The target was a GCN5-related N-acetyltransferase from Exiguobacterium: MMEITSGTTEDGQWIREQLIAYNRQHVPATLFTETEPYCFLAWDEDEQLLGGVTASYVWNHLQVHFLWVDPENRIGGTGKQLMAKIESIAEEKSCSKILLDTFSFQAPGFYEKLGFEEYGRLPDHPAEGQTQYFFVKHL

The starting binder was an antibody Fv: VH: EVQLVQSGAEVKKPGSSVKVSCKASGYTFTDYFMHWVRQAPGQGLEWIGEIGPKSDKTKYNQKFKDRATLTVDKSTSTAYMELSSLRSEDTAVYYCARWVDGLDPGEEDVWGQGTLVTVSS VL: DIQMTQSPSSVSASVGDRVTITCKASQSIDDNLAWYQQKPGKSPKLLIYKGNFLQSGVPSRFSDSGSGTDFTLTISSLQPEDFATYFCQQENYDYSTFGGGTKVEIK

Backbone model:
Amino acid sequence: MMEITSGTTEDGQWIREQLIAYNRQHVPATLFTETEPYCFLAWDEDEQLLGGVTASYVWNHLQVHFLWVDPENRIGGTGKQLMAKIESIAEEKSCSKILLDTFSFQAPGFYEKLGFEEYGRLPDHPAEGQTQYFFVKHL
Amino acid sequence: EVQLVQSGAEVKKPGSSVKVSCKASGYTFTDYFMHWVRQAPGQGLEWIGEIGPKSDKTKYNQKFKDRATLTVDKSTSTAYMELSSLRSEDTAVYYCARWVDGLDPGEEDVWGQGTLVTVSS
Amino acid sequence: DIQMTQSPSSVSASVGDRVTITCKASQSIDDNLAWYQQKPGKSPKLLIYKGNFLQSGVPSRFSDSGSGTDFTLTISSLQPEDFATYFCQQENYDYSTFGGGTKVEIK
């Protein structure tokens, strides 16, 4: 008889390791490089934080996690410059693509301006009338 | 100085087409979408569509998608809006515009001076 | 499509008066709203986008409020240069729509 029980964070890590081992049998070895996190911060002349971006290099792509620009410190081009740094890293790593998702109440048009393309959306998420967009920039 | 300079006024007959130009200067043309908006005399503003100069991707107001065509010429930093099958209710001032977005709020919106298109028989 | 209903269609006011213009979206647009000023014979000019002022160029007498479906533009003390038509606008990733406009006449 099968039983399903709750596990711990350590149990989850072990399960993750089993899946990674399986993936190594199916994904080319050249893609199994070390995952590399990135965090870039933008500062003004007075050392005040203007914004930041976080991403991870995984397999052959960069996954952008967070992009934030301080609404109080509105030096033009901060978001664009942070994303230009992300693209520079993607080029250095020979990535095939950059991935991100964003919400209708954020700034999806900003990413489209940078050459990102929608490849999917989830309507009425997280709430009715809102949309989650899934974007890719092919390199 | 950032500028959008539009072609001159046009008088057209019903059933014909018009192509309005919008030449950009003072910024990197391919970094911004170009929007097109019209305003009939004494009326409000109506969005026609947008084009991404880098990708050539377009989005249209559903009302215009069968008659409007947005294009760009990257070599001259010029955007174009063509409207076909003109009717008298298409009489309006047509604007091109570069709009701000939420992640670069320090930049300003820029609008062309407008192009009057008059459709009369 | 999302419809933007703007009221009043016109208002006559004196210099120094407080003027309030409302805009109602047919469904929630979160804070994805902009306000424009258009003077006769001129192109529209952005006043407020998503509750943010454009750099220091918008006079402090202009403010907005609201989120979701109901939005308000307020001019706290009307000045002669505020004679204009005001438009609200929603834009999302797919399209943009404008309110019908409010003509502010100075008396």

Numbering is sequential along each chain. Binder residues are marked VH or VL, and unmarked residues belong to the target. All structures and outcomes were computed, and none was confirmed by experiment.

The site included a glycine-rich loop running into a helix at Thr78 to Lys80, and a hydrophobic patch formed by Leu67, Val69, Ala107, Phe110 and Tyr111. CDR-H3 lay across both. The other VH loops approached the helical residues Glu112 and Lys113, while VL covered Ser104 to Pro108 and the nearby strands.

The first variant, VH G102P in CDR-H3, was predicted to be a large improvement on the start. Glycine had only grazed Ala107, whereas proline packed against it. VH Asp101 gained a hydrogen bond to the Phe110 backbone, and VH Tyr32 replaced VH Asp31 as a partner of Lys80, although hydrogen bonds to Gly77 and Gln106 were lost. Proline adds nonpolar surface and restricts the backbone, so it may also have steadied the loop. This variant became the running best.

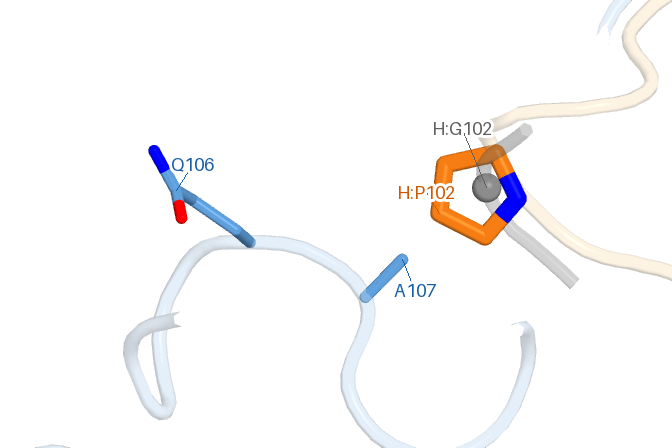
VH G102P is shown with the old residue in gray, the new one in orange, and target Gln106 and Ala107 in blue. Throughout, dashed lines are the polar contacts of just the one model drawn; only those that persist from model to model count as bonds in the text.

Modelling suggested that VH D104Y greatly hindered recognition of the target. This CDR-H3 aspartate had hydrogen-bonded to the backbone of Thr78, Gly79 and Lys80 and formed a salt bridge with Lys80. A carboxylate suits the start of a helix, where backbone amides lack partners, and an aromatic ring is a poor substitute. The tyrosine could not be placed reliably, so its own contacts remained uncertain.

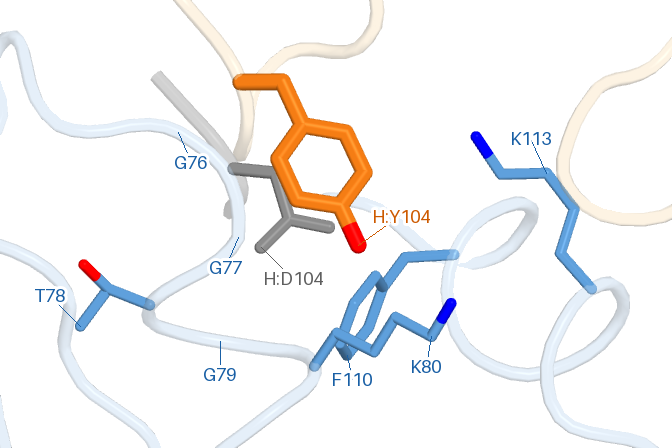
VH D104Y is shown with target Gly76 to Lys80, Phe110 and Lys113.

VH E107Q, further along CDR-H3, was flagged for a possible loss of affinity. Glutamate had rested on Gly76, hydrogen-bonded to the Gly77 backbone and paired with Lys80, but glutamine merely brushed the two glycines. Since the side chains are nearly the same size, the negative charge was probably what mattered.

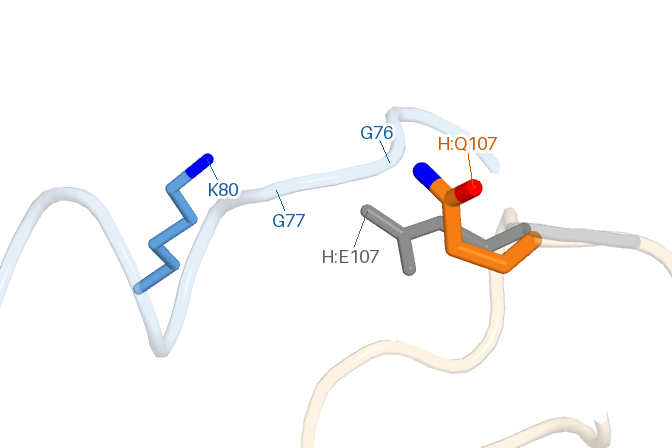
VH E107Q is shown with target Gly76, Gly77 and Lys80.

Within CDR-H3, the VH L103Y swap left predicted affinity about the same. Like leucine, tyrosine lay against Leu67, Ala107, Phe110 and Tyr111 and made a backbone hydrogen bond with Gly79. The patch apparently had room for a ring without rewarding it, and the running best kept leucine.

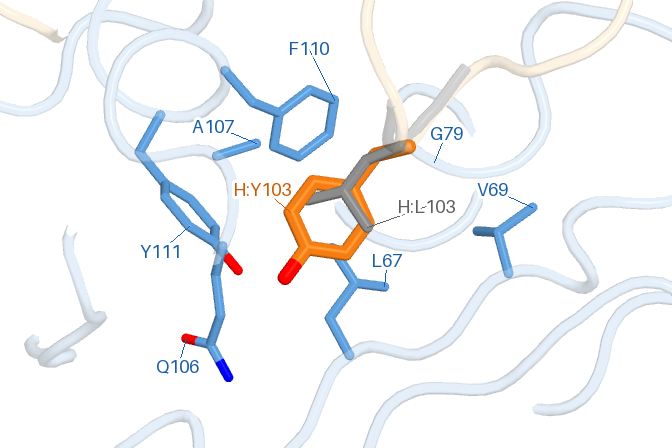
VH L103Y is shown among target residues including Leu67, Ala107, Phe110 and Tyr111.

For VH G106D, also in CDR-H3, the prediction was a setback. Glycine had skimmed Asn73, Arg74 and Gly76, while aspartate packed against Gly76 and hydrogen-bonded to its backbone. However, VH Leu103 lost its contact with Leu67 and its bond to Gly79. The local gain may have come at the cost of seating the loop less well.

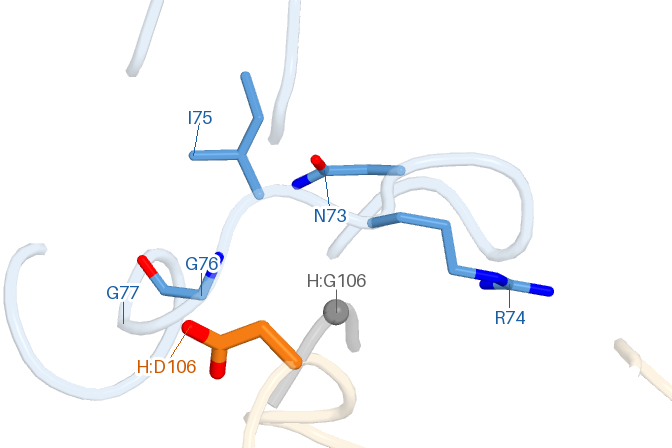
VH G106D is shown beside target Asn73 to Gly77.

The model indicated that VL N32Y + VL F53L strongly impaired recognition. In CDR-L1, the asparagine's hydrogen bond to the Ser104 backbone gave way to one from tyrosine to the Gln106 backbone. In CDR-L2, leucine met Pro71 where phenylalanine had met Glu72. Contacts also lapsed further away, including the backbone bond between VH Pro105 and Gly76. The loss could not be assigned to either swap alone.

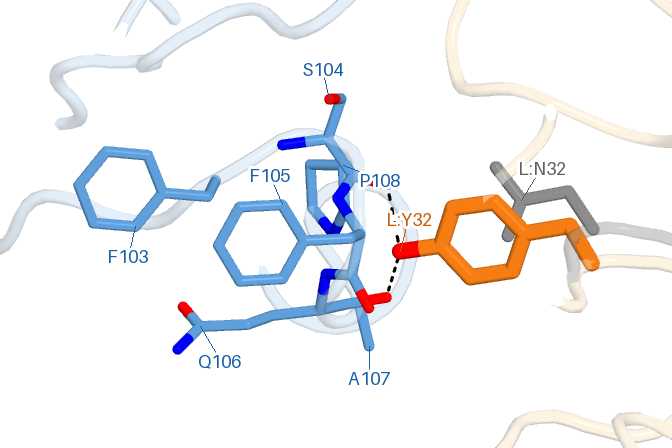
VL N32Y is shown beside target Phe103 to Pro108.

VL D30L in CDR-L1 raised the possibility of a large affinity loss. Leucine preserved the aspartate's packing against Phe105 but could not replace its hydrogen bond to Gln130. VL Asn32, VL Lys50 and VH Pro105 also lost bonds to the target backbone, suggesting a disturbance that spread beyond the swapped residue.

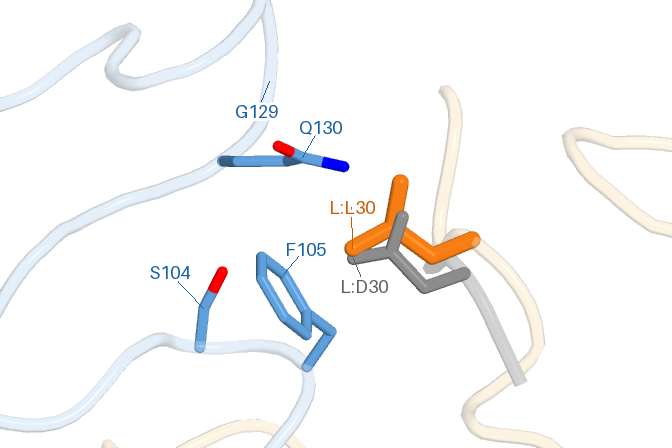
VL D30L is shown with target Ser104, Phe105, Gly129 and Gln130.

At the same position, VL D30I sharply decreased predicted affinity. Isoleucine touched both Phe105 and Gln130, yet the hydrogen bond to Gln130 was again absent, as was the bond from VH Pro105 to Gly76. This time the neighbouring VL bonds survived, which pointed to a poor match between this partly polar spot and a bulky aliphatic side chain.

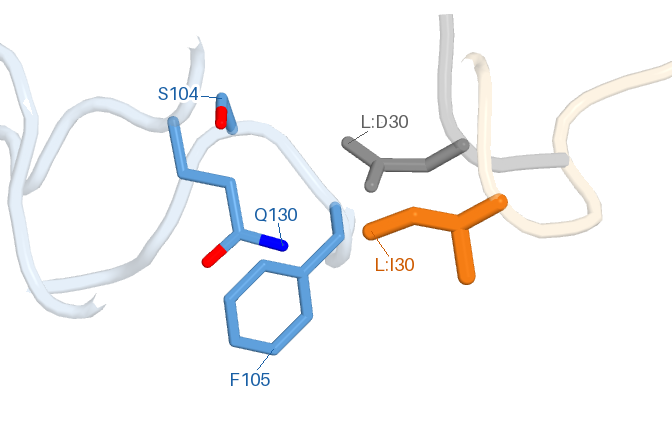
VL D30I is shown with target Ser104, Phe105 and Gln130.

VH F33E in CDR-H1 was computed to be a neutral change. Phenylalanine had lain against Glu112 and Lys113. Glutamate kept the Lys113 contact but brought a like charge near Glu112, while VL Tyr93 gained a hydrogen bond to that residue. These effects may have offset one another, and the swap was not kept.

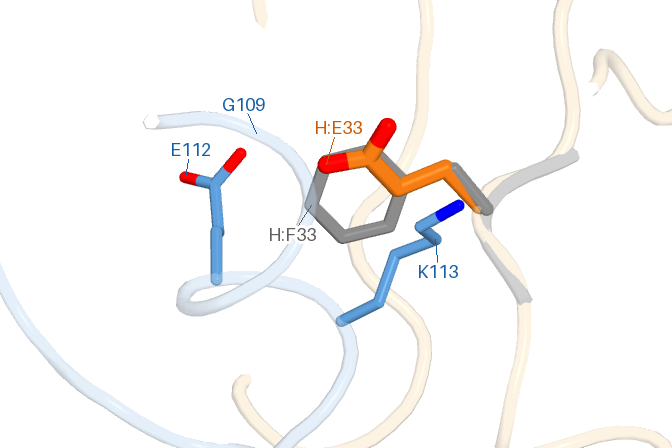
VH F33E is shown with target Gly109, Glu112 and Lys113.

Modelling suggested that VH D101Y + VL Y93F hindered recognition. In CDR-H3, tyrosine packed along Gly109, Phe110 and Lys113 but gave up the aspartate's salt bridge with Lys113 and its bond to the Phe110 backbone. In CDR-L3, phenylalanine retained the old ring's contacts with Pro108, Glu112, Glu118, Tyr133 and Phe135 and added Gly109. The missing polar bonds offered a plausible explanation, though neither swap was tested separately.

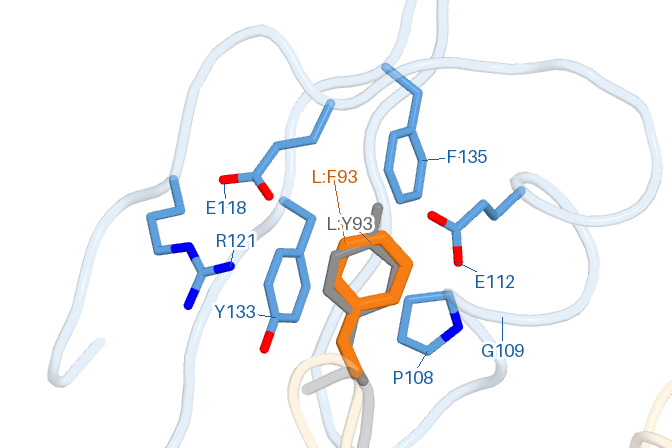
VL Y93F is shown among target residues including Pro108, Glu112, Tyr133 and Phe135.

VH G106L was flagged for a possible drop in affinity. Leucine found no lasting contact where glycine had lightly touched the target loop, and hydrogen bonds from VH Tyr32 to Lys80 and from VH Asp101 to Phe110 disappeared. With both a charged and a nonpolar replacement disfavored, this part of CDR-H3 seemed to depend on the small size or backbone freedom of glycine.

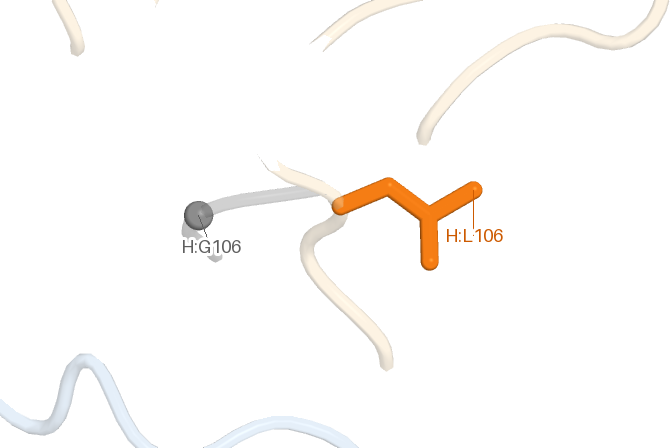
VH G106L is shown with the old binder laid onto the new pose and no target residue near enough to draw.

Within the heavy chain, VH K54Y + VH L103M decreased predicted affinity. In CDR-H2, tyrosine removed a positive charge from near Lys137 and settled against Leu114 and Gly115. Methionine stayed on the hydrophobic patch, reaching Val69 but losing Tyr111 and the backbone bond to Gly79. VH Asp104 also lost part of its hold on Lys80. Looser seating of CDR-H3 may have outweighed any benefit in CDR-H2, but the two effects could not be separated.

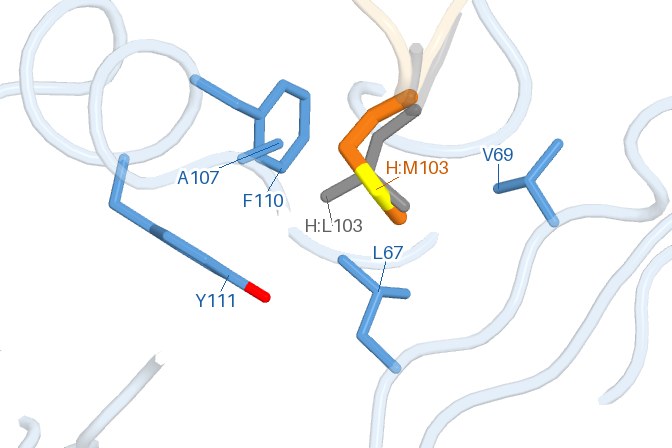
VH L103M is shown with target Leu67, Val69, Ala107, Phe110 and Tyr111.

For VH S55T + VL F53I, the prediction was an improvement. In CDR-H2, threonine just reached Gly115, where serine had made no stable contact. In CDR-L2, isoleucine traded the phenylalanine's packing against Glu72 for glancing contacts with Pro71 and Arg74. These small changes did not explain the gain or show which swap produced it. Both joined VH G102P in the running best.

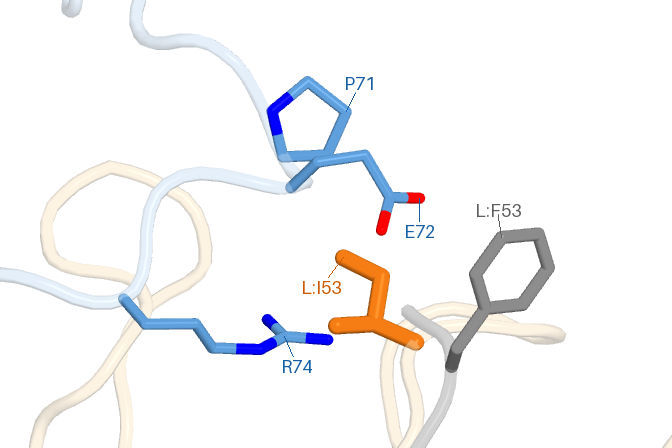
VL F53I is shown with target Pro71, Glu72 and Arg74.

The model indicated that VH F33A + VH G52V enhanced recognition. Alanine in CDR-H1 kept the phenylalanine's contact with Lys113 but not with Glu112. Valine in CDR-H2 packed against both, from a position where glycine had had no steady partner. Shrinking one side chain may have made room for the other against the nonpolar stems of these charged residues. The swaps were tested only as a pair, and both entered the running best.

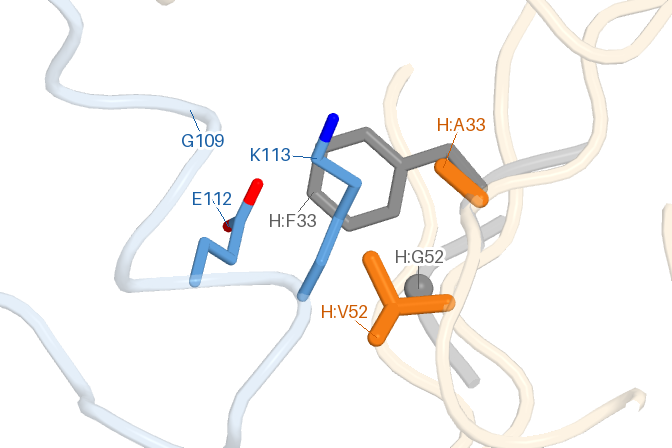
VH F33A + VH G52V is shown with target Gly109, Glu112 and Lys113.

VH P105L in CDR-H3 signalled a possible affinity loss. Proline had contacted Val69 and Pro71 and made a backbone hydrogen bond with Gly76, whereas leucine kept only Pro71. VH Leu103 also slipped from Tyr111. The proline ring probably helped to shape the loop in a way that a flexible hydrophobic side chain could not.

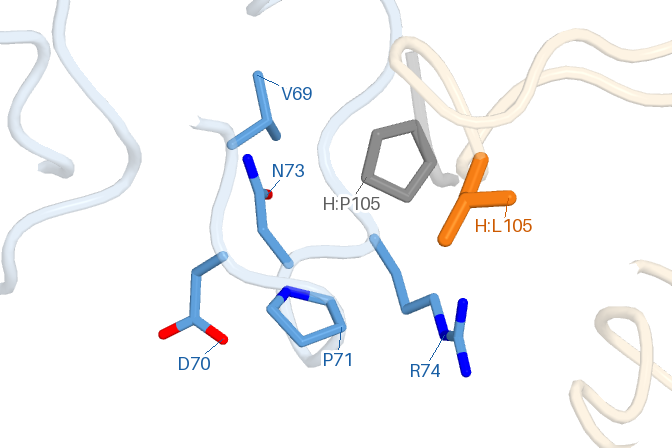
VH P105L is shown with target Val69, Asp70, Pro71, Asn73 and Arg74.

Within the binder, VH K59T + VH D104Y greatly reduced the expected affinity. Threonine in CDR-H2 lost the lysine's salt bridge with Glu112 and found no steady replacement. Tyrosine lay against Phe110, abandoning the aspartate's network from Gly77 to Lys80. The result agreed with that of VH D104Y alone, leaving the separate cost of VH K59T unknown.

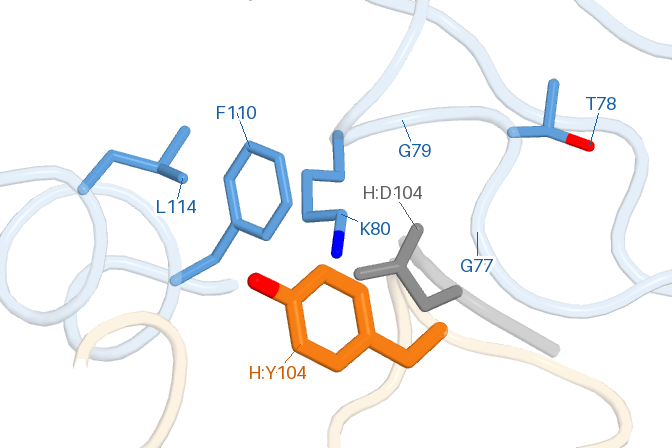
VH D104Y is shown with target Gly77 to Lys80, Phe110 and Leu114.

VH L103T + VL D30S amounted to a predicted setback. Of the leucine's broad contacts with the hydrophobic patch, the smaller, more polar threonine retained only Phe110, and the bond to Gly79 was lost. Serine scarcely reached Phe105 and lacked the aspartate's hydrogen bond to Gln130. Either swap could have contributed, and neither was kept.

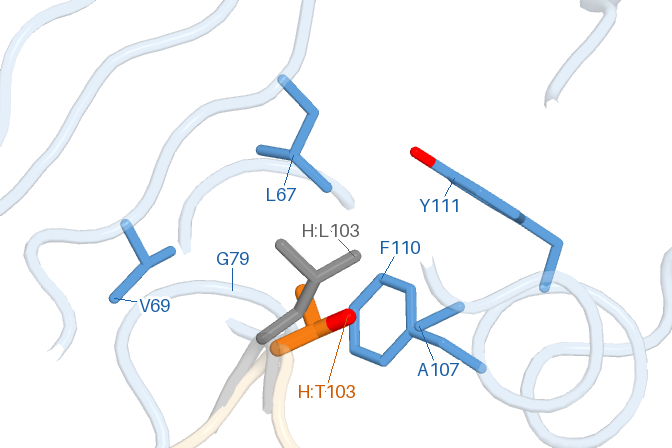
VH L103T is shown among target residues including Leu67, Val69, Phe110 and Tyr111.

The best design overall carried VH G102P + VH S55T + VL F53I + VH F33A + VH G52V. It was predicted to be far better than the start, and its interface was modelled with confidence.

Its sequence was: VH: EVQLVQSGAEVKKPGSSVKVSCKASGYTFTDYAMHWVRQAPGQGLEWIGEIVPKTDKTKYNQKFKDRATLTVDKSTSTAYMELSSLRSEDTAVYYCARWVDPLDPGEEDVWGQGTLVTVSS VL: DIQMTQSPSSVSASVGDRVTITCKASQSIDDNLAWYQQKPGKSPKLLIYKGNILQSGVPSRFSDSGSGTDFTLTISSLQPEDFATYFCQQENYDYSTFGGGTKVEIK

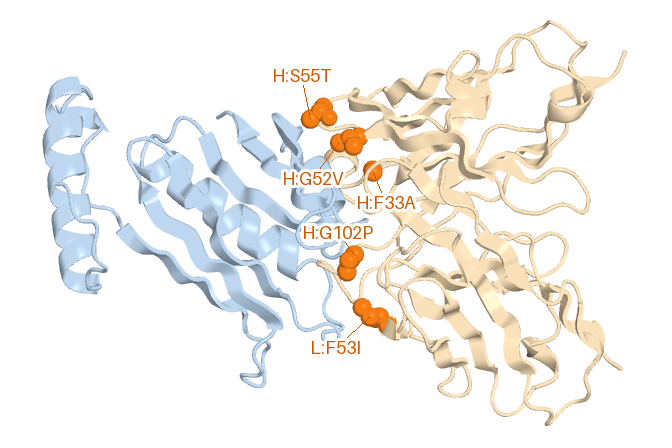
The whole final complex is shown with the target in pale blue, the binder in pale orange, and side chains that differ from the start as orange spheres.

The predictions favored a binder anchored by a well-shaped, acidic CDR-H3. VH Asp104 met the start of the helix at Thr78, VH Glu107 paired with Lys80, and VH Asp101 paired with Lys113. The hydrophobic patch accepted leucine or tyrosine at VH 103, framed by prolines at VH 102 and VH 105 and a glycine at VH 106.

Around that loop, they favored aspartate at VL 30 for its bond to Gln130, and alanine at VH 33 together with valine at VH 52 against Glu112 and Lys113. VH Thr55 and VL Ile53 helped as a pair, for unclear reasons. The best design also retained VL Asn32 at the Ser104 backbone, an aromatic ring at VL 93, and salt bridges from VH Lys57 and VH Lys59 to Glu112 and from VL Asp94 to Arg121, though no variant isolated their contributions.

The changes to avoid were removing the CDR-H3 carboxylates, replacing VH Pro105 or VH Gly106, and putting a bulky aliphatic residue at VL 30. In these predictions, a new local contact seldom made up for disturbing the existing polar network.